The target was a bacterial DUF296 domain-containing protein.

Target sequence: MKFQFTPEKIREIEKVLETKFTKKGNVYRAVMDNESENRRLSLEIYPDIKIGEKTGNLISIFTTGAHIQLHFCAGFVASDFLGEVTFFGQHAGRLSGIVVEKQAACSVFTNVDTGLLSGDFEKLAPEVMLSGIALSLTEPLLDKNDSQ

Starting antibody Fv, numbered sequentially along each chain: VH: EVQLQQSGPELVQPGASVKISCKTSGYTFTDYNIHWVKQSHGKSLEWIGGINPEDGEASYKQSFKDKATLTVDKSSSTAYMELNSLTSEDSAVYYCATEDGEYWGQGTLVTVSA VL: DILLTQSPAILSVSPGERVSFSCRASQSVRVMLHWFQQRINGSPRLLIEYTDTLISGIPSRFSGSGSGTDFTLTINSVESEDIADYYCQQDKDNPYTFGSGTKLEIK

The predicted pose of the binder on its target:
Amino acid sequence: MKFQFTPEKIREIEKVLETKFTKKGNVYRAVMDNESENRRLSLEIYPDIKIGEKTGNLISIFTTGAHIQLHFCAGFVASDFLGEVTFFGQHAGRLSGIVVEKQAACSVFTNVDTGLLSGDFEKLAPEVMLSGIALSLTEPLLDKNDSQ
Amino acid sequence: EVQLQQSGPELVQPGASVKISCKTSGYTFTDYNIHWVKQSHGKSLEWIGGINPEDGEASYKQSFKDKATLTVDKSSSTAYMELNSLTSEDSAVYYCATEDGEYWGQGTLVTVSA
Amino acid sequence: DILLTQSPAILSVSPGERVSFSCRASQSVRVMLHWFQQRINGSPRLLIEYTDTLISGIPSRFSGSGSGTDFTLTINSVESEDIADYYCQQDKDNPYTFGSGTKLEIK
């Protein structure tokens, strides 16, 4: 089954991030802010668009200092407890993604042990990533092995 | 080049129904949700509801839930609002607009004669 | 429902003057507050989205500021073509609501 951003999934993201998307063309757009930190974030979800020679989902984020994109987004995990939504993809055995917080902050992650090379995200099967991300969101540091 | 063209003015009697059309052009019809707004003479704007033309799902302000019915026809790229059981309080200009507020119809005057 | 209160109801100014329109929300709308202009016999025209982002084609003499519950639309140097009613609108919560409006008159 291929992942799709349905209206129901968009509503799930809205609830966790405490925001509202406006459909503006083939794009879901939300503008989020944090008054105490004087921070603003624009989150755009492009369902099923052409990316190079392939079709996929694009996540685009604008902040005051950055424009960050996740190409070929394969899904998301919404954490009501953390007030975060993690959009993810997998490439070359590495999980990559963007975490968006309800306080209008974002961060990027990648799997460094294979991801130092970084280059070939388009070669990965997207369906592998859900189990890794779900595990990392629900069971912190299970296999980091920082202690013995 | 985006255009929302509404049907012409309506003069109706109390208790009747009216159906206002909003024909869109210059963009792909399913790319924007369509909202409807009421403006009574000399007064502010009041949101009635909105409809997603992709699946026909509509939402309404509670006070309009039994007054208005929103529908779409994808084949003609047209949105509709039907107002039922009209009273003099329903006399107003009614607008359709894209959800983002950037494109508006010209308005349809509905007059309910006592 | 989120109530938007605009004040004053009428602003009367001379051409070239700076004018400010106030909009206050009954609860926080964060930055999800937008400003519209409506000339006589015209449809609403979006001027500013998300508090301070000017819509393409709107003159740079218009600006917006605020957050949360207190918002301001400013015209830096009023021109005769700016005679209109001005409305704030929130889309943070359903139902979307509009302010009562402020009428701008030129002396």

All structures here were computed, and every statement about binding rests on a prediction of the interface, not on a measurement.

## Variant 1: VH 32, VL 32 and 50

Combining VH Y32R with VL M32V and Y50F decreased predicted affinity sharply. VH Y32, in CDR-H1, had packed against target K24 and G25, whereas arginine only grazed that area and put a positive charge near the target's lysines. The salt bridge from VH D100 to K24 also disappeared. VL F50 preserved the tyrosine's contacts, and VL 32 stayed marginal, so VH Y32R was the likeliest cause. The starting design remained the current lead.

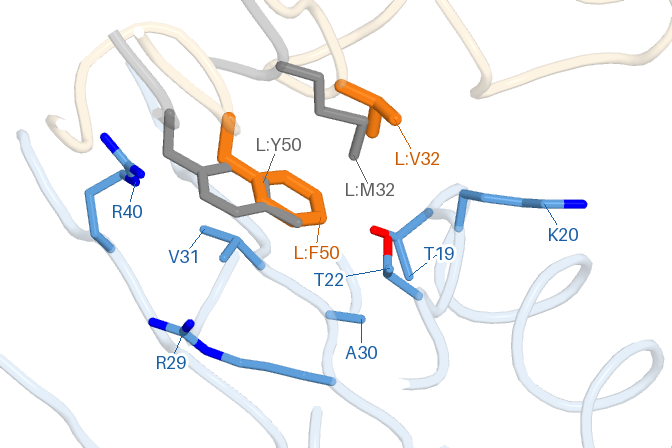
VL Y50F and M32V are shown near target K20, V31 and R40, with old side chains gray, new ones orange and target residues blue. These views use one predicted model apiece and draw its polar contacts as dashes; only those that persist from model to model count as bonds in the text.

## Variant 2: VH 54, VL 31 and 50

The swaps VH E54S, VL V31I and VL Y50F brought a large decrease in predicted affinity. No reliable pose emerged, leaving only the old contacts to reason from. VH E54 had formed a salt bridge with target K23, which serine could not replace. The VL swaps altered residues lying against target V31, D33 and R40, so they may also have contributed.

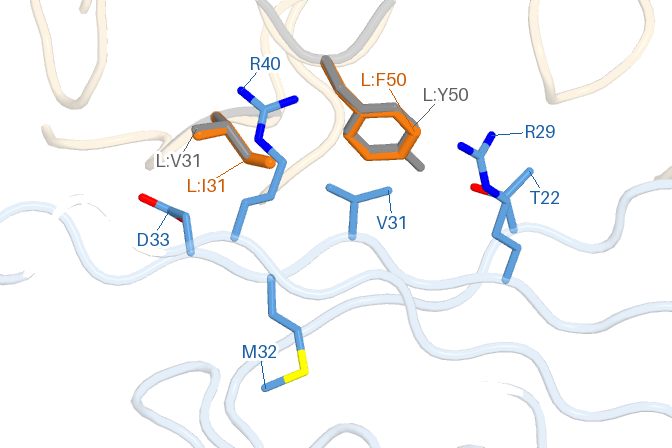
VL Y50F and V31I are overlaid on the earlier pose, beside target V31, D33 and R40.

## Variant 3: VH 31 and 100, VL 50 and 52

With VH D31F and D100N plus VL Y50R and D52Y, predicted affinity decreased steeply. The complex could not be modelled with confidence. VH D100 and VL D52 had paired with target K24 and R40, respectively, and VH D31 had rested on target G25. Removing these acids while adding an arginine probably suited such a positively charged surface poorly.

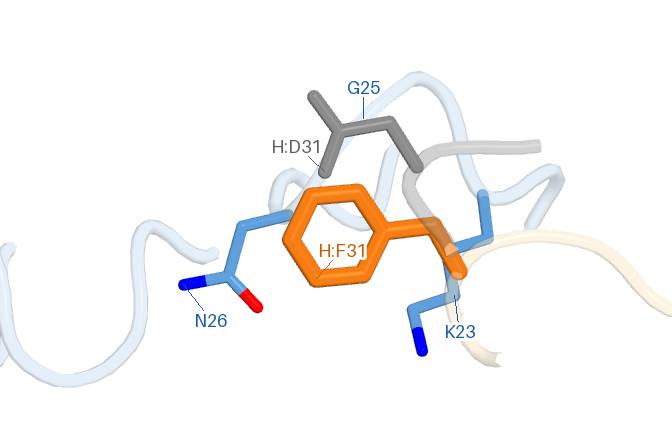
VH D31F is shown with target K23, G25 and N26.

## Variant 4: VH 100 and VL 53

Pairing VH D100S with VL T53E increased predicted affinity. In CDR-L2, T53 had scarcely reached target R40, but the longer, negatively charged glutamate formed salt bridges with both R29 and R40 on the target's strands. In CDR-H3, S100 gave up the salt bridge to target K24 and simply packed against it. The new arginine pairing plausibly outweighed that loss, and this variant became the current lead.

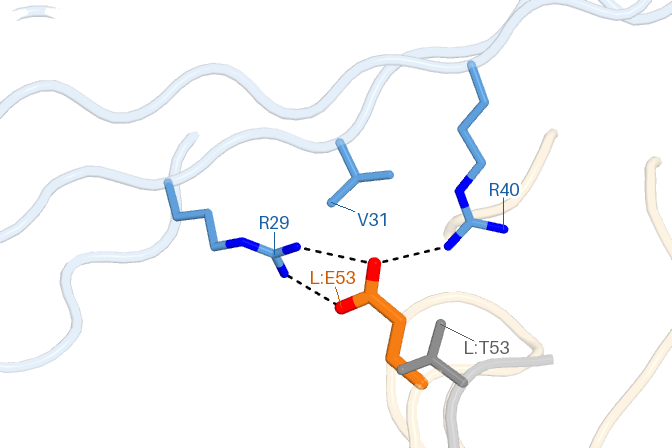
VL T53E is shown with target R29, V31 and R40.

## Variant 5: VH 33 and 100, VL 30 and 31

VH N33D and S100D were tried with VL R30K and V31I, and predicted affinity decreased. VH D100 recovered its salt bridge to target K24, while VH 33 made no stable contact in either form. In CDR-L1, K30 kept the salt bridge to target D33 but lost arginine's hydrogen bonds to the backbone of target E18 and D33. VL I31 packed more widely than valine. These mixed changes did not clearly explain the result, and none was kept.

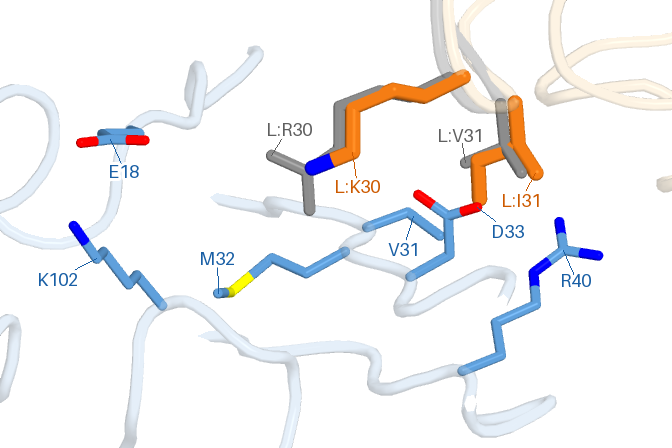
VL V31I and R30K are shown near target E18, V31, D33 and R40.

## Variant 6: VL 32 and 53

After VL M32N and E53T, predicted affinity decreased greatly. Returning to threonine removed the salt bridges to target R29 and R40, supporting the idea that the glutamate mattered. Asparagine also lost methionine's packing on target T19, however, so the decrease could not be assigned to VL 53 alone.

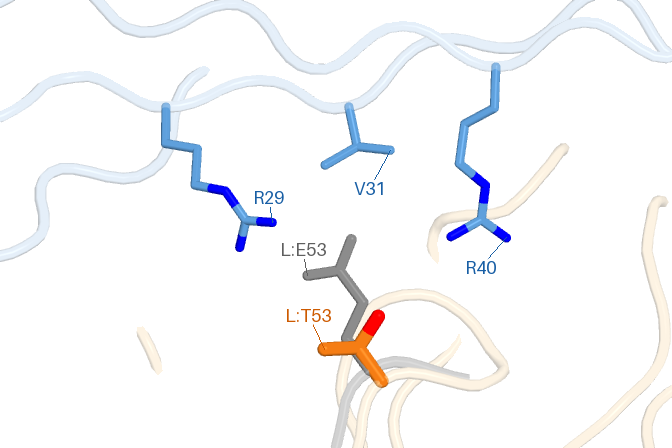
VL E53T is shown beside target R29, V31 and R40.

## Variant 7: VH 32, 55 and 102, VL 30

A variant carrying VH Y32R, D55L and E102H with VL R30K showed a large decrease in predicted affinity. Its pose was too uncertain to interpret. In the current lead, VH D55 formed a salt bridge with R11 on a target helix, despite lying near the like-charged target E8. Leucine could not keep that bridge, and Y32R again removed the ring from target K24 and G25. Either loss could have mattered.

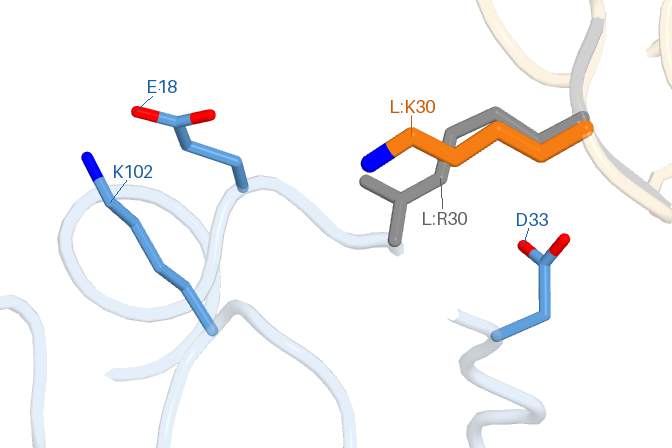
VL R30K is placed on the earlier pose, near target E18, D33 and K102.

## Variant 8: VH 31 and 32, VL 53

Introducing VH D31T, VH Y32N and VL E53Q decreased predicted affinity by a wide margin. No dependable binding mode was found. The VH swaps changed both residues that had packed on target G25. Glutamine has glutamate's reach without its charge, so it could not have kept the salt bridges to target R29 and R40.

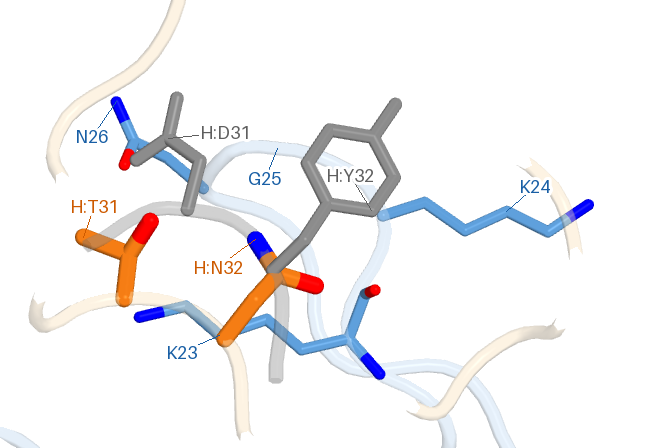
VH D31T and Y32N are shown with target K23, K24, G25 and N26.

## Variant 9: VH 53 and 57, VL 92

With VH P53T, VH E57Y and VL K92R, predicted affinity increased. In CDR-H2, VH 57 exchanged a salt bridge with target R11 for packing against it, a role suited to tyrosine's flat ring. Neither VH T53 nor VL R92 held a stable contact. Elsewhere, VH N52 gained packing on target P7 and VH E102 regained a salt bridge to target K24, suggesting that the loops had settled differently. All three swaps passed into the current lead.

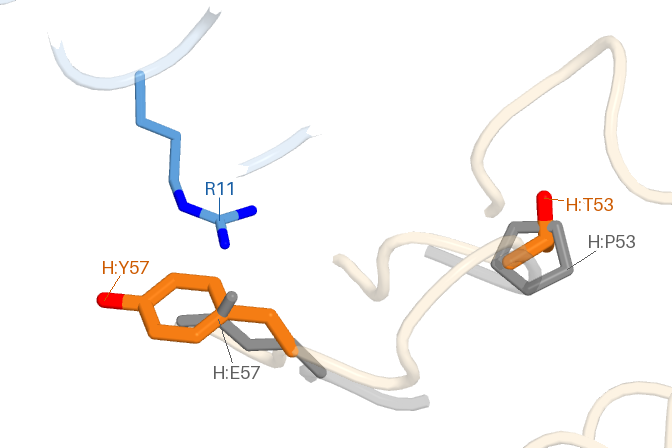
VH E57Y and P53T are shown with target R11.

## Variant 10: VH 55 and 100, VL 30

The combination of VH D55N, VH S100R and VL R30G caused a steep decrease in predicted affinity. The model settled on no trustworthy pose. VH D55 and VL R30 had been paired with target R11 and E18, respectively, and both replacements were uncharged. An arginine at VH 100 would also have faced target K24, probably adding repulsion.

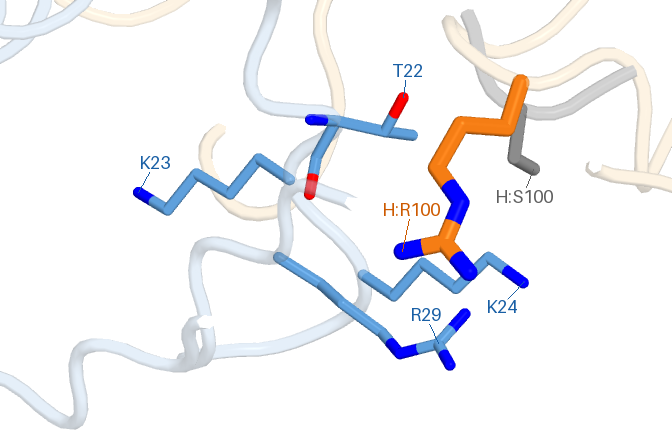
VH S100R is superimposed on the earlier pose, near target T22, K23, K24 and R29.

## Variant 11: VH 54, 56 and 102, VL 93

VH E54I, G56D and E102D, together with VL D93S, increased predicted affinity. VH E54 had packed on target P7, paired with K23 and hydrogen-bonded to Y28. Isoleucine gave up the polar contacts and packed on P7 and K23. Proline and the hydrocarbon stem of lysine offer nonpolar surface, which may explain why isoleucine fitted where the small serine of variant 2 had not. VH D102 kept the salt bridge to target K24, while VH D56 and VL S93 made no lasting contact. The whole set entered the current lead.

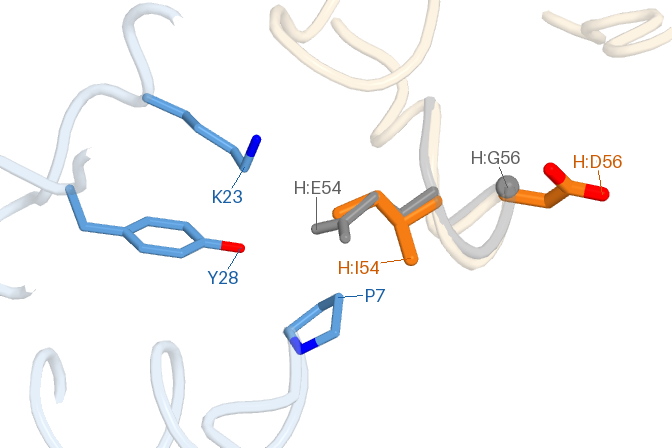
VH E54I and G56D are shown near target P7, K23 and Y28.

## Variant 12: VH 32, 55 and 57, VL 92

When VH Y32S, D55Y and Y57I were joined by VL R92P, predicted affinity decreased drastically. The antibody adopted a different pose, with VH S32 against target E8 and VH Y55 brushing target F76, V77 and F88. The old contacts of VH 32 with target K24, VH 55 and 57 with target R11, and VL 92 with the backbone of target E18 were gone. Losing these anchors together probably allowed the shift.

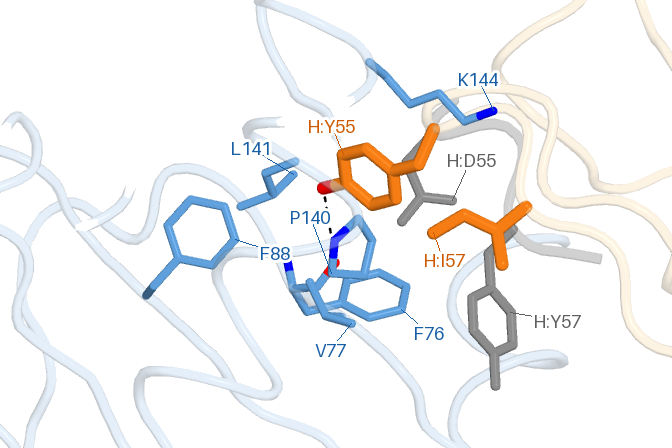
VH D55Y and Y57I are shown near target F76, V77 and F88, with the old binder laid onto the new pose.

## Variant 13: VH 57, VL 30, 50 and 92

For VH Y57P with VL R30M, Y50R and R92K, the decrease in predicted affinity was large. VL Y50 had packed on target V31, whereas arginine sat close to target R29, where repulsion likely offset a new hydrogen bond to target S42. VH P57 hardly reached target R11, and VL K92 lost the hydrogen bond to the backbone of target E18. VL M30 still packed on target D33.

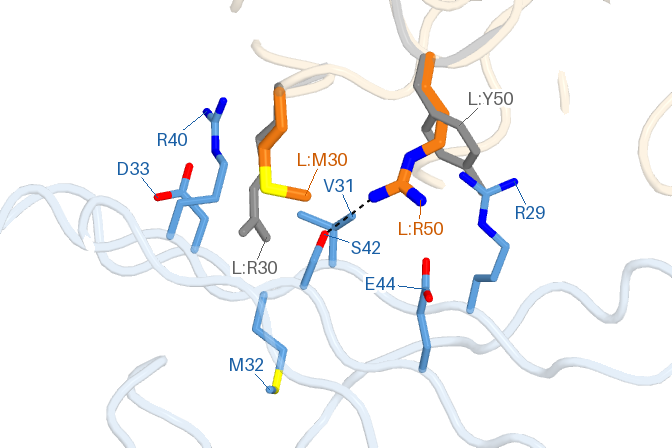
VL Y50R and R30M are shown near target R29, V31, D33 and S42, with the old binder overlaid on the new pose.

## Variant 14: VH 102 and VL 96

Making VH D102Y and VL Y96L decreased predicted affinity. Tyrosine packed on target K24 but could not replace aspartate's salt bridge, and VH S100 lost its own contact with that lysine. VL 96 only skimmed target K20 before and after, so the changes around K24 seemed the likelier explanation.

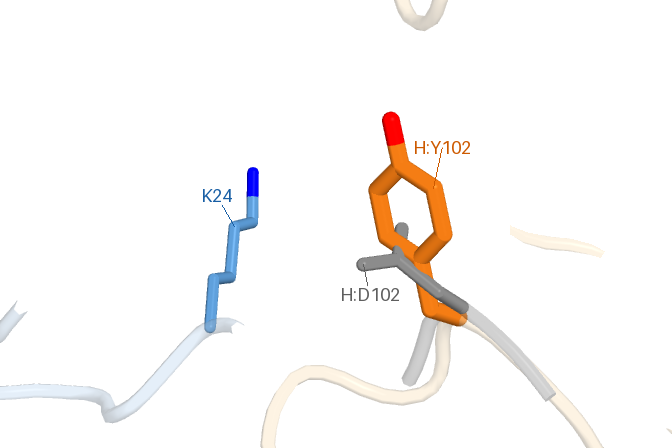
VH D102Y is shown beside target K24.

## Variant 15: VH 54, VL 51, 53 and 94

VH I54E, combined with VL T51V, E53T and N94Y, decreased predicted affinity substantially. VH E54 recovered its polar contacts with target K23 and Y28, but VL T53 again lost the salt bridges to target R29 and R40. VL Y94 lost asparagine's hydrogen bond to target K20, and VL V51 only brushed R40. The VL losses offered the simplest account.

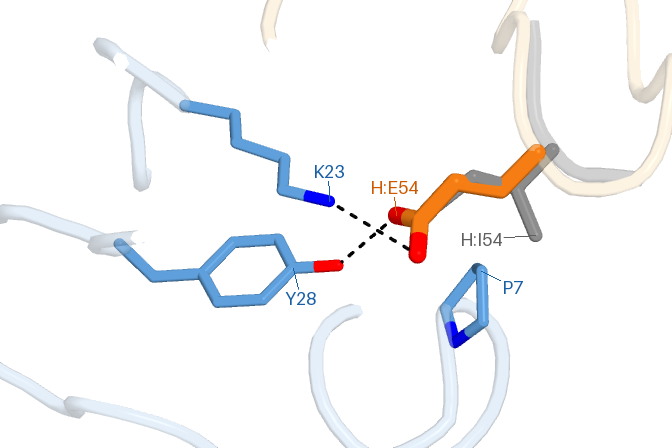
VH I54E is shown with target P7, K23 and Y28.

## Variant 16: VH 57, 58 and 100, VL 30

With VH Y57E, A58T and S100D plus VL R30K, predicted affinity was essentially unchanged. VH E57 still packed on target R11, VH D100 added a salt bridge to target K24, and VH T58 made no stable contact. VL K30 loosened its contact with target D33. Either these positions were tolerant or the effects cancelled, which cautioned against blaming S100D or R30K alone for earlier decreases. The current lead was retained.

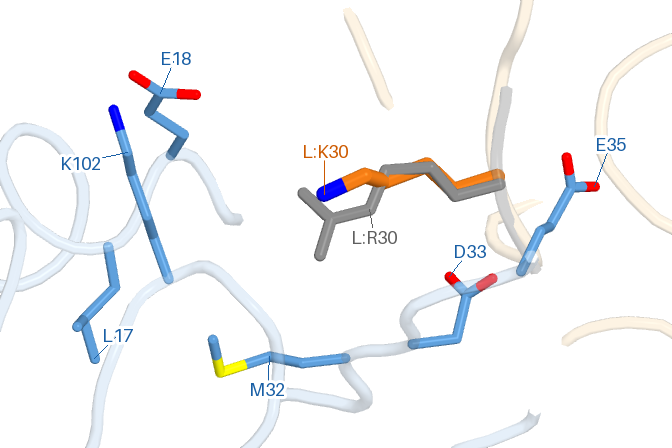
VL R30K is shown near target E18, D33 and K102.

## What the predictions favored

Variant 11 was the best design overall, with a confidently modelled interface and a large increase in predicted affinity over the start. It carried VH P53T, E54I, G56D, E57Y, D100S and E102D, and VL T53E, K92R and D93S.

Final sequence: VH: EVQLQQSGPELVQPGASVKISCKTSGYTFTDYNIHWVKQSHGKSLEWIGGINTIDDYASYKQSFKDKATLTVDKSSSTAYMELNSLTSEDSAVYYCATESGDYWGQGTLVTVSA VL: DILLTQSPAILSVSPGERVSFSCRASQSVRVMLHWFQQRINGSPRLLIEYTDELISGIPSRFSGSGSGTDFTLTINSVESEDIADYYCQQDRSNPYTFGSGTKLEIK

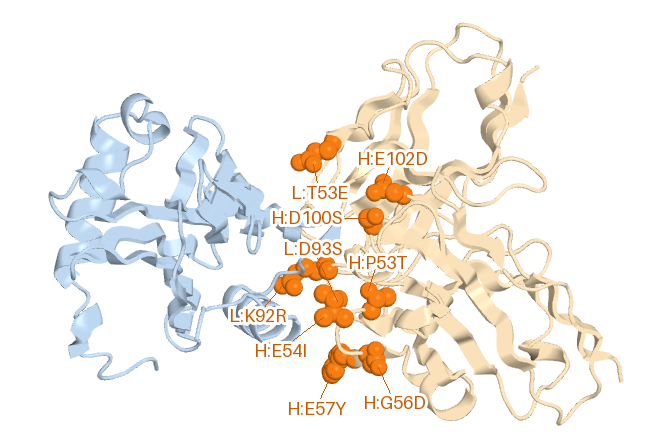
The final complex is shown with the target pale blue, the binder pale orange and side chains that differ from the start as orange spheres.

No swap was tested alone, so these preferences remain inferences. The predictions favored acids facing the target's basic residues: VL E53 at R29 and R40, VH D55 at R11, and VH D102 at K24. VL E49 and D52 added salt bridges to the same basic strands.

They also favored tyrosine at VH 32 against target K24 and at VL 50 against target V31, with isoleucine at VH 54 against target P7 and K23. VL R92 and N94 supplied hydrogen bonds at the target's E18 to K20 loop. There appeared to be more freedom at VH 57 (tyrosine or glutamate), VH 100 (serine or aspartate) and VL 30 (arginine or lysine).

The changes to avoid, by these predictions, were neutralizing VL 53, VH 55 or VH 102, replacing either key tyrosine, and placing arginine at VH 32, VH 100 or VL 50, where it would face the target's own positive charges.